Student: How does an antibody grip a surface where greasy side chains and exposed backbone lie beside charges of both signs? The target is a FeoA-like domain protein from Petrotoga, annotated as a ferrous iron transporter component.

Target sequence: MYLIELHNGDKAIVKRINGGTNLTRRLLQMGVIPGVEIKVIRNNKYGPMILEIFGNKVMIGRGMASAIEVG

Starting antibody Fv, with each chain numbered sequentially: VH: QVHLVQSGSELKKPGASVKVSCKASGYDFTDYPVKWVRQAPGQGLEWMGWILTNIGFPAYAQGFTGRFVFSLDTSVDTAFLEISSLKTEDTGIYYCATQLISDSSSSSGSPSYSEVWGRGTLVTVSS VL: QSVLTQPPSASGTPGQSVNISCSGSSSVSLSQGVYWYQQLPGTAPKLLIYRNDARPSGVPDRFSGSKSDTSASLAISGLRSEDEADYYCATWDRSLMAELFGGGTKLTVL

Predicted starting complex, target first:
């Protein structure tokens, strides 16, 4: 299951990042780390997603979000 | 039954190299990263880094960017830690660990998280 | 060296409750969540608590975790002799891109 499939208020744990080295490093620096819980604050079918990771709001583009596998 | 089976203890002299193996079973090896943790005699736990098993991407903690190399052989579901130019201060137990993430039951909503650890590999470096 | 501070030791009697503290610093935030590990003598660490207060399957509910802005606590109720172990807190540090462990607390059950 991928992060972009989740709805507002859904929670999931990051399983792995399916992308190249640069994308992976950037996601890790944003706090999107294997084993970390993410809450979806906003996922419209347009524009960026807003996530909450341990109380911090993080905005992520749909291209990056499509690489995040969750469980 | 998820297991991480580590190679046996090693006795080395300063300047030598060692390669510790960590063979995974009971899960899809490329689903989860493998982390490496060091424990010197009588000391606490020290995170060395991890390797993303799906793309072979290693990341090292600040003090482990030189003589330490993480690698994989996905054909036998095995992670490796290689330490070159061994020093006496490299003496310790080296653990591998992975995380497991499963969907929670539909009643709870939150996904479950657990970890599986190898038993550790003792590396002794003495002249 | 470790930037998470734990008391070096703690003790209790069977049936008692104990708390083990874990403090961050000015350079290390607990915002990425606190993890607790038990290391029985001669064994590998075992995860007791993840994300501040959650338990993996198979960990008894007498182990509980809590967190404030600056510190975290592992509570062990109904102490048993088999709880005698070293206990470590850990957190992810985003700036270092690393997991950081506390120095550990040796729990003695008298």
């Amino acid at each position: 299951m991928y992060l972009i499939e989740l709805h507002n208020g859904d929670k999931a744990i990051v399983k792995r990042i399916n992308g190249g080295t640069n994308l992976t490093r950037r996601l890790l620096q944003m706090g999107v780390i294997p084993g970390v819980e993410i809450k979806v604050i906003r996922n419209n079918k347009y524009g960026p997603m807003i996530l909450e990771i341990f109380g911090n709001k993080v905005m992520i583009g749909r291209g990056m979000a499509s690489a995040i596998e969750v469980g | 039954q998820v297991h991480l089976v580590q190679s046996g203890s090693e006795l080395k002299k300063p300047g030598a190299s060692v390669k510790v193996s960590c063979k995974a079973s009971g899960y899809d090896f490329t689903d989860y990263p493998v982390k490496w943790v060091r424990q010197a005699p009588g000391q606490g736990l020290e995170w060395m880094g991890w390797i993303l098993t799906n793309i072979g991407f290693p990341a090292y903690a600040q003090g482990f960017t030189g003589r330490f190399v993480f690698s994989l052989d996905t054909s036998v579901d095995t992670a490796f830690l290689e330490i070159s130019s061994l020093k006496t201060e490299d003496t310790g137990i080296y653990y591998c660990a992975t995380q497991l993430i499963s969907d929670s039951s539909s009643s709870s909503g939150s996904p479950s998280y657990s970890e599986v650890w190898g038993r550790g590999t003792l590396v002794t470096v003495s002249s | 060296q470790s930037v998470l501070t734990q008391p070096p030791s703690a003790s209790g009697t069977p049936g008692q409750s104990v708390n083990i503290s874990c403090s961050g610093s000015s350079s290390v935030s607990l915002s990425q969540g606190v993890y607790w590990y038990q290391q029985l003598p001669g064994t590998a660490p075992k995860l007791l608590i993840y994300r501040n207060d959650a338990r993996p399957s198979g960990v008894p509910d007498r182990f509980s975790g809590s967190k404030s802005d600056t510190s975290a606590s592992l509570a062990i109720s109904g102490l048993r002799s088999e709880d005698e172990a070293d206990y470590y807190c850990a957190t992810w540090d985003r700036s270092l891109m690393a997991e950081l462990f506390g120095g550990g607390t040796k729990l003695t059950v008298l």

Tutor: It has to cover the nonpolar parts while giving charges and backbone suitable partners. All the structures and outcomes here are model predictions, untested by experiment. The starting design is our baseline until a mutant beats it.

Student: What happens with heavy Tyr113Glu plus light Ser31Arg?

Tutor: This mutant is predicted to bind much worse. In the baseline, Tyr113 in CDR-H3 rests against target Gly35, and Ser31 in CDR-L1 grazes target Phe54. New charges may suit these uncharged spots poorly, but the mutant has no reliable pose to check.

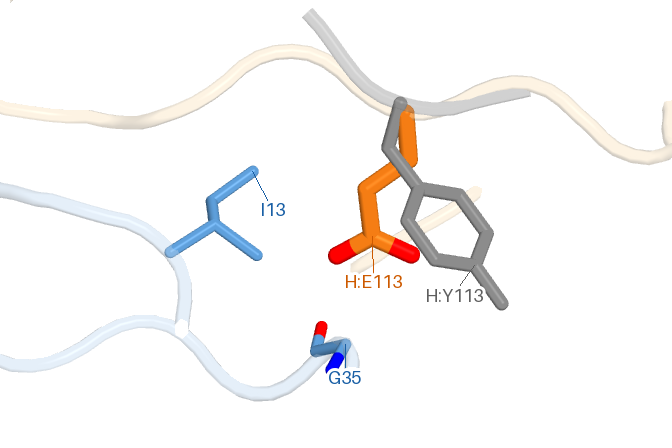
Heavy Tyr113Glu overlaid on the baseline pose near target Ile13 and Gly35, with the old side chain gray, the new one orange and target residues blue. Here and below, any dashes link polar atoms that lie close in one sampled model; a bond that most other predictions lack is treated as absent in the text.

Student: And light Gly33Phe?

Tutor: That is expected to hurt. Gly33 in CDR-L1 lies just within reach of target Phe54. A ring might not fit where there was no side chain, though the mutant's placement is uncertain.

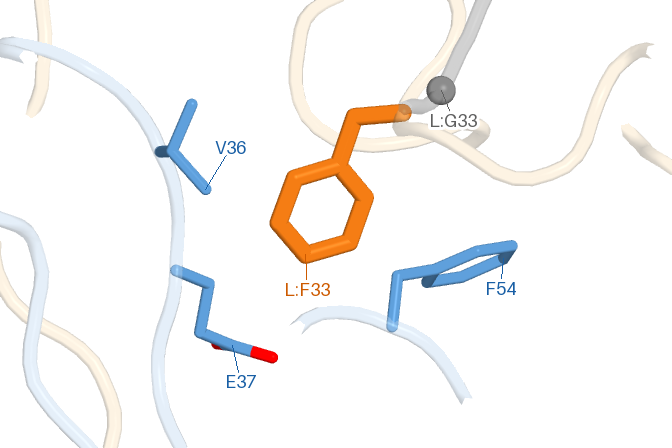
Light Gly33Phe with target Val36, Glu37 and Phe54.

Student: What about heavy Asn54Tyr with heavy Phe57Val, in CDR-H2?

Tutor: They are predicted to weaken binding greatly. Asn54 lies against target Arg16 and hydrogen-bonds to the Ile17 backbone, while Phe57 covers the target's helical Thr21 and Thr24. No trustworthy pose emerges, but tyrosine would struggle to copy a short amide's bond, and valine covers less surface.

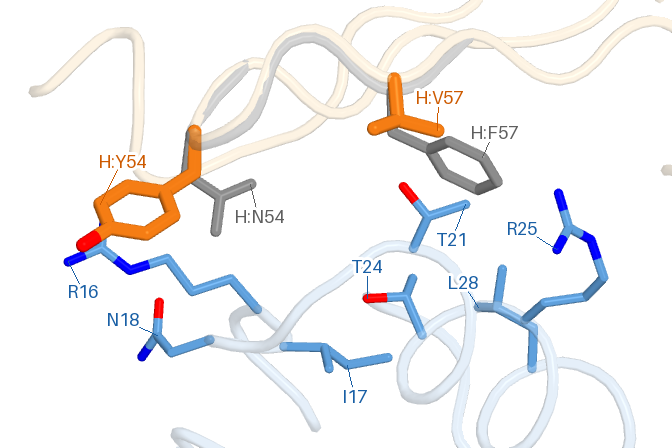
Heavy Asn54Tyr and Phe57Val overlaid on the baseline pose near target Arg16, Ile17, Thr21 and Thr24.

Student: How do heavy Ile101Glu and heavy Tyr113Trp fare?

Tutor: The pair is expected to hurt badly. Ile101 in CDR-H3 sits against target Ile13 and Gly71, where a carboxylate could be costly to bury. Tryptophan also adds bulk by target Gly35. Without a dependable pose, either could be responsible.

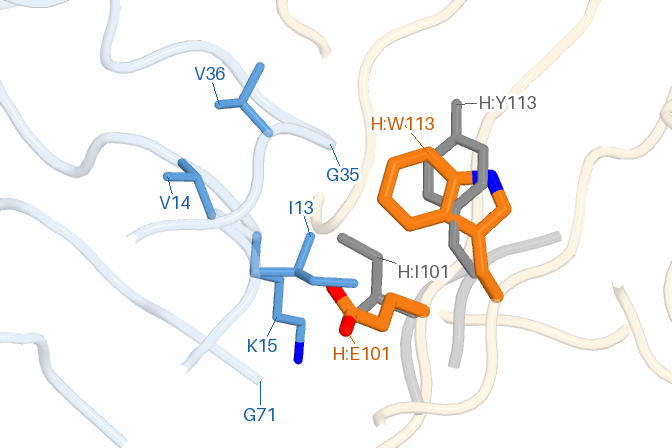
Heavy Ile101Glu and Tyr113Trp overlaid on the baseline pose near target Ile13, Gly35 and Gly71.

Student: Suppose we combine heavy Gln99Leu and light Arg94Asn?

Tutor: That mutant is predicted to bind far worse. Gln99 in CDR-H3 meets target Pro34, and Arg94 in CDR-L3 leans on target Met30. Both replacements are shorter and might lose reach, but the modelled complex is too uncertain to say.

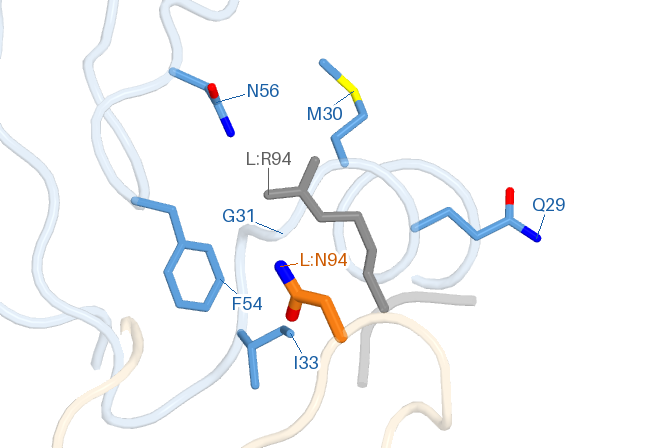
Light Arg94Asn with target Gln29, Met30 and Gly31.

Student: And heavy Ile101Phe with light Gln32Asn?

Tutor: These are predicted to weaken binding, again with no convincing pose. Phenylalanine keeps the position by target Ile13 nonpolar but changes its shape. Asparagine shortens a CDR-L1 side chain that skims target Ile33, Phe54 and their neighbors. We cannot separate the effects.

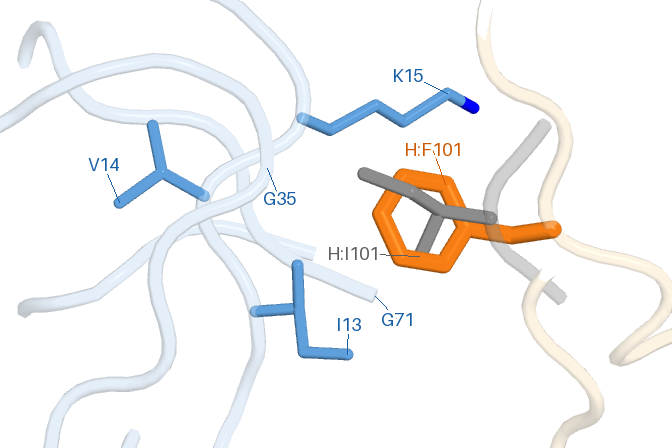
Heavy Ile101Phe with target Ile13, Lys15 and Gly71.

Student: What do heavy Ile55Leu and heavy Ser112Pro do?

Tutor: They are expected to hurt. Leu55 keeps isoleucine's faint contact with target Gly19 and Thr24 and also brushes Ile17. Pro112 grazes target Ile13, where serine had no lasting contact, and heavy Pro111 trades target Gly71 for Glu37. Proline may reshape CDR-H3, but these shifts give no clear explanation.

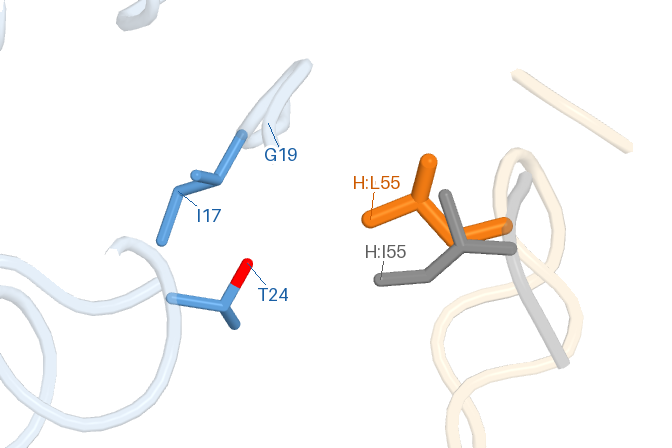
Heavy Ile55Leu with target Ile17, Gly19 and Thr24.

Student: What about light Arg94Met?

Tutor: It is predicted to strengthen binding, and becomes the baseline. Arginine lay against target Met30, whereas methionine settles against Gln29 and Gly31. Heavy Gln99 also gains a hydrogen bond to the target's Pro34 backbone. A long, neutral side chain probably suits this helix end, where arginine had no salt bridge.

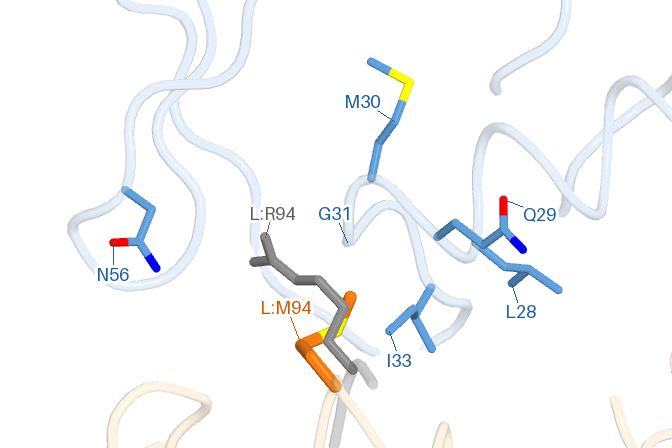
Light Arg94Met with target Gln29, Met30 and Gly31.

Student: How about heavy Trp50Tyr with heavy Ser102Ile?

Tutor: Together they are predicted to weaken binding sharply. Trp50 in CDR-H2 spans target Leu28, Ile33 and Pro34, while Ser102 only skims Gly71. A smaller ring may cover that nonpolar patch less well, but the pose is unreliable and the isoleucine could also matter.

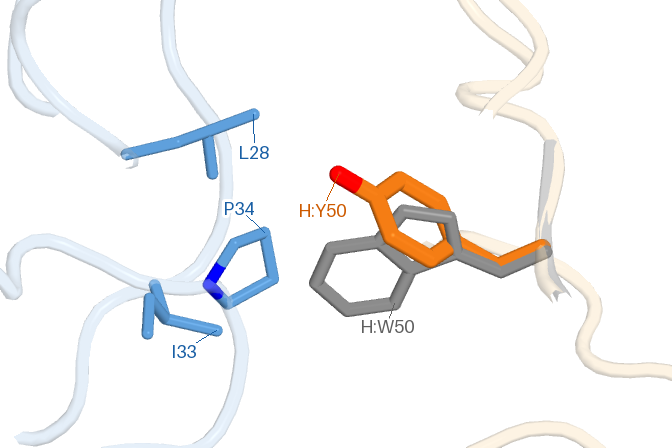
Heavy Trp50Tyr overlaid on the baseline pose near target Leu28, Ile33 and Pro34.

Student: And heavy Asp31Gly with heavy Ser102Pro?

Tutor: This mutant is predicted to bind much worse. Asp31 in CDR-H1 forms salt bridges with target Lys15 and Arg16, which glycine merely brushes. Pro102 stays in slight contact with target Gly71. Heavy Asp103 picks up a salt bridge to Lys15, which apparently does not compensate.

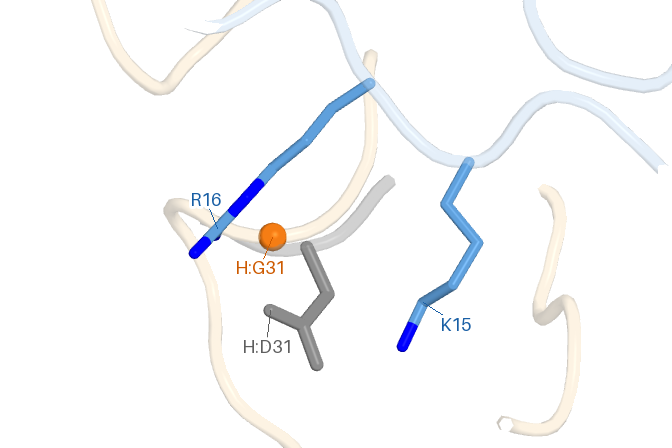
Heavy Asp31Gly with target Lys15 and Arg16.

Student: What of heavy Ser110Thr plus heavy Ser112Glu?

Tutor: They are expected to hurt a great deal. Neither new residue holds a contact, Ser112's light touch on target Ile13 disappears, and heavy Pro111 leaves target Ala12. So large an effect is hard to explain from this, though CDR-H3's shape may be sensitive.

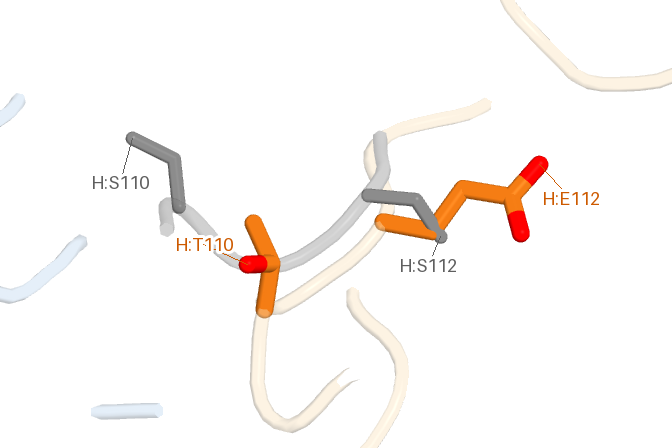
Heavy Ser110Thr and Ser112Glu, with the old binder overlaid on the new pose and no target residue near enough to draw.

Student: What if we pair heavy Gln99Phe with light Ser31Gly?

Tutor: The pair is expected to help, and both enter the baseline. Phe99 gives up glutamine's hydrogen bond but covers target Pro34 and Gly35, while heavy Tyr113 leaves Gly35. Light Gly31 grazes target Phe54 as serine did, and heavy Asp31 now sits near the like charge of target Glu69. A flat ring plausibly suits the proline-glycine turn. The earlier leucine mutant cautions against assuming that any greasy residue will do, although neither substitution appears alone.

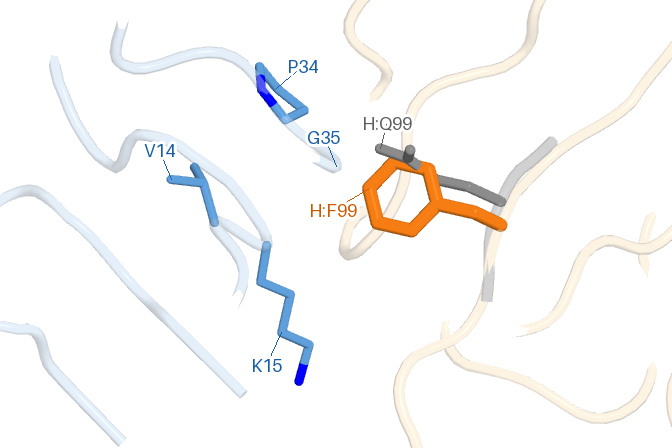
Heavy Gln99Phe with target Lys15, Pro34 and Gly35.

Student: And light Asn52Ser with light Trp92Leu?

Tutor: This mutant is predicted to bind better and takes over as the baseline. Position 52 in CDR-L2 has no lasting contact either way. In CDR-L3, Trp92 lay on target Ile33, whereas leucine meets Phe54. Light Gln32 now touches target Val36 and hydrogen-bonds to the Glu37 backbone, while heavy Trp50 loses target Pro34 and heavy Pro111 loses Ile13. The smaller leucine may let the light chain settle closer, but the credit belongs to the pair.

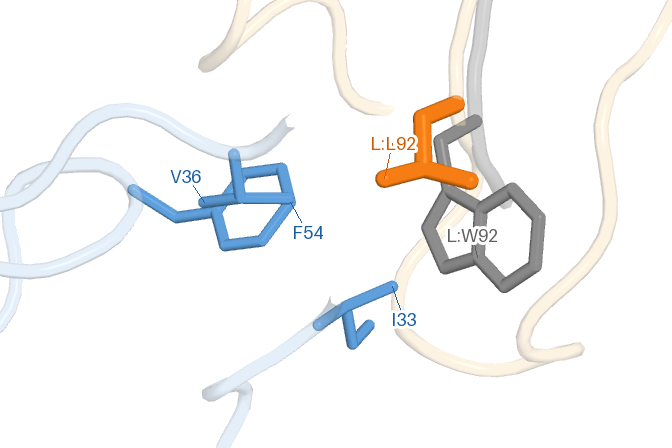
Light Trp92Leu with target Ile33, Val36 and Phe54.

Student: What about heavy Asp31Pro and heavy Tyr113Arg?

Tutor: They are predicted to weaken binding severely, leaving no credible pose. Proline cannot make aspartate's salt bridges to target Lys15 and Arg16, and arginine brings charge to where Tyr113 now rests on target Ile13. As with Asp31Gly, losing the acid is a plausible cause, though never isolated.

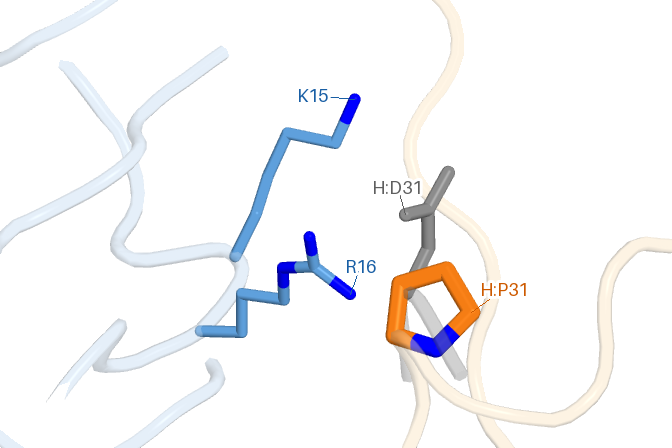
Heavy Asp31Pro with target Lys15 and Arg16.

Student: How do light Ser29Asn and light Ala98Gly fare?

Tutor: They are expected to help, and both are kept. Ser29 in CDR-L1 had no stable contact, but asparagine reaches target Phe54 and hydrogen-bonds to its backbone. Gly98 in CDR-L3 brushes target Ile33, where alanine made no lasting contact. On the heavy chain, Trp50 regains target Pro34, Leu52 meets Arg16, and Phe57 replaces Ile55 against Thr24. The new bond may contribute, as may the wider resettling.

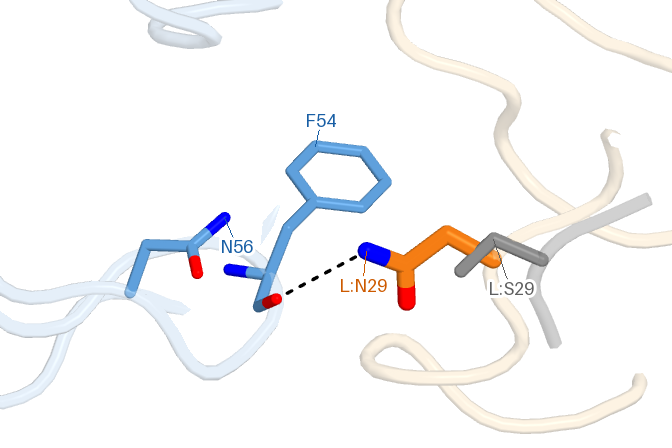
Light Ser29Asn with target Phe54 and Asn56.

Student: Which design is best overall?

Tutor: This last mutant, which is predicted to bind far better than the start and has a confidently modelled interface. It carries heavy Gln99Phe and light Ser29Asn, Ser31Gly, Asn52Ser, Trp92Leu, Arg94Met and Ala98Gly.

Final sequence: VH: QVHLVQSGSELKKPGASVKVSCKASGYDFTDYPVKWVRQAPGQGLEWMGWILTNIGFPAYAQGFTGRFVFSLDTSVDTAFLEISSLKTEDTGIYYCATFLISDSSSSSGSPSYSEVWGRGTLVTVSS VL: QSVLTQPPSASGTPGQSVNISCSGSSSVNLGQGVYWYQQLPGTAPKLLIYRSDARPSGVPDRFSGSKSDTSASLAISGLRSEDEADYYCATLDMSLMGELFGGGTKLTVL

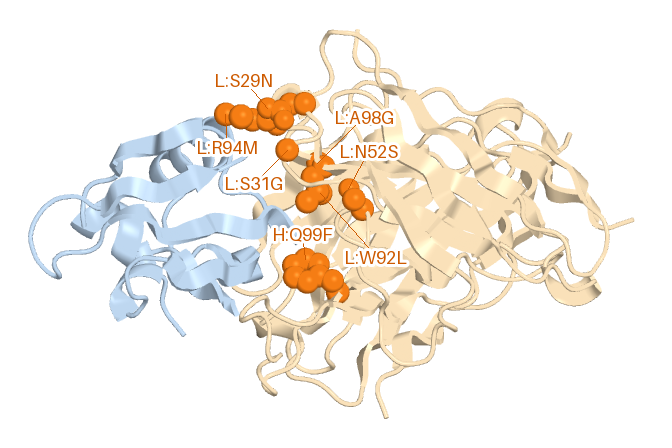
The whole final complex, with the target pale blue, the binder pale orange and side chains that differ from the start as orange spheres.

Student: So what does this target want from a binder?

Tutor: The predictions favor nonpolar cover with precisely placed polar partners. On the heavy chain, that means aromatic Trp50, Phe57 and Phe99 over the target's Thr21 to Leu28 helix face and Pro34 to Gly35 turn, with Ile101, Pro111 and Tyr113 around target Ile13. On the light chain, it means Leu92 against target Phe54, and Met94 and Met97 along target Leu28 to Gly31.

The favored design pairs heavy Asp31 with target Lys15 and Arg16, and light Arg51 with target Glu37. Amides at heavy Asn54, light Gln32 and light Asn29 bond to the target backbone at Ile17, Glu37 and Phe54, respectively.

The predictions disfavor a bulky ring at light 33. Less certainly, since those mutations come in pairs, they argue against removing the heavy 31 acid, shrinking the rings at heavy 50 and 57, or adding charge at heavy 101, 112 and 113.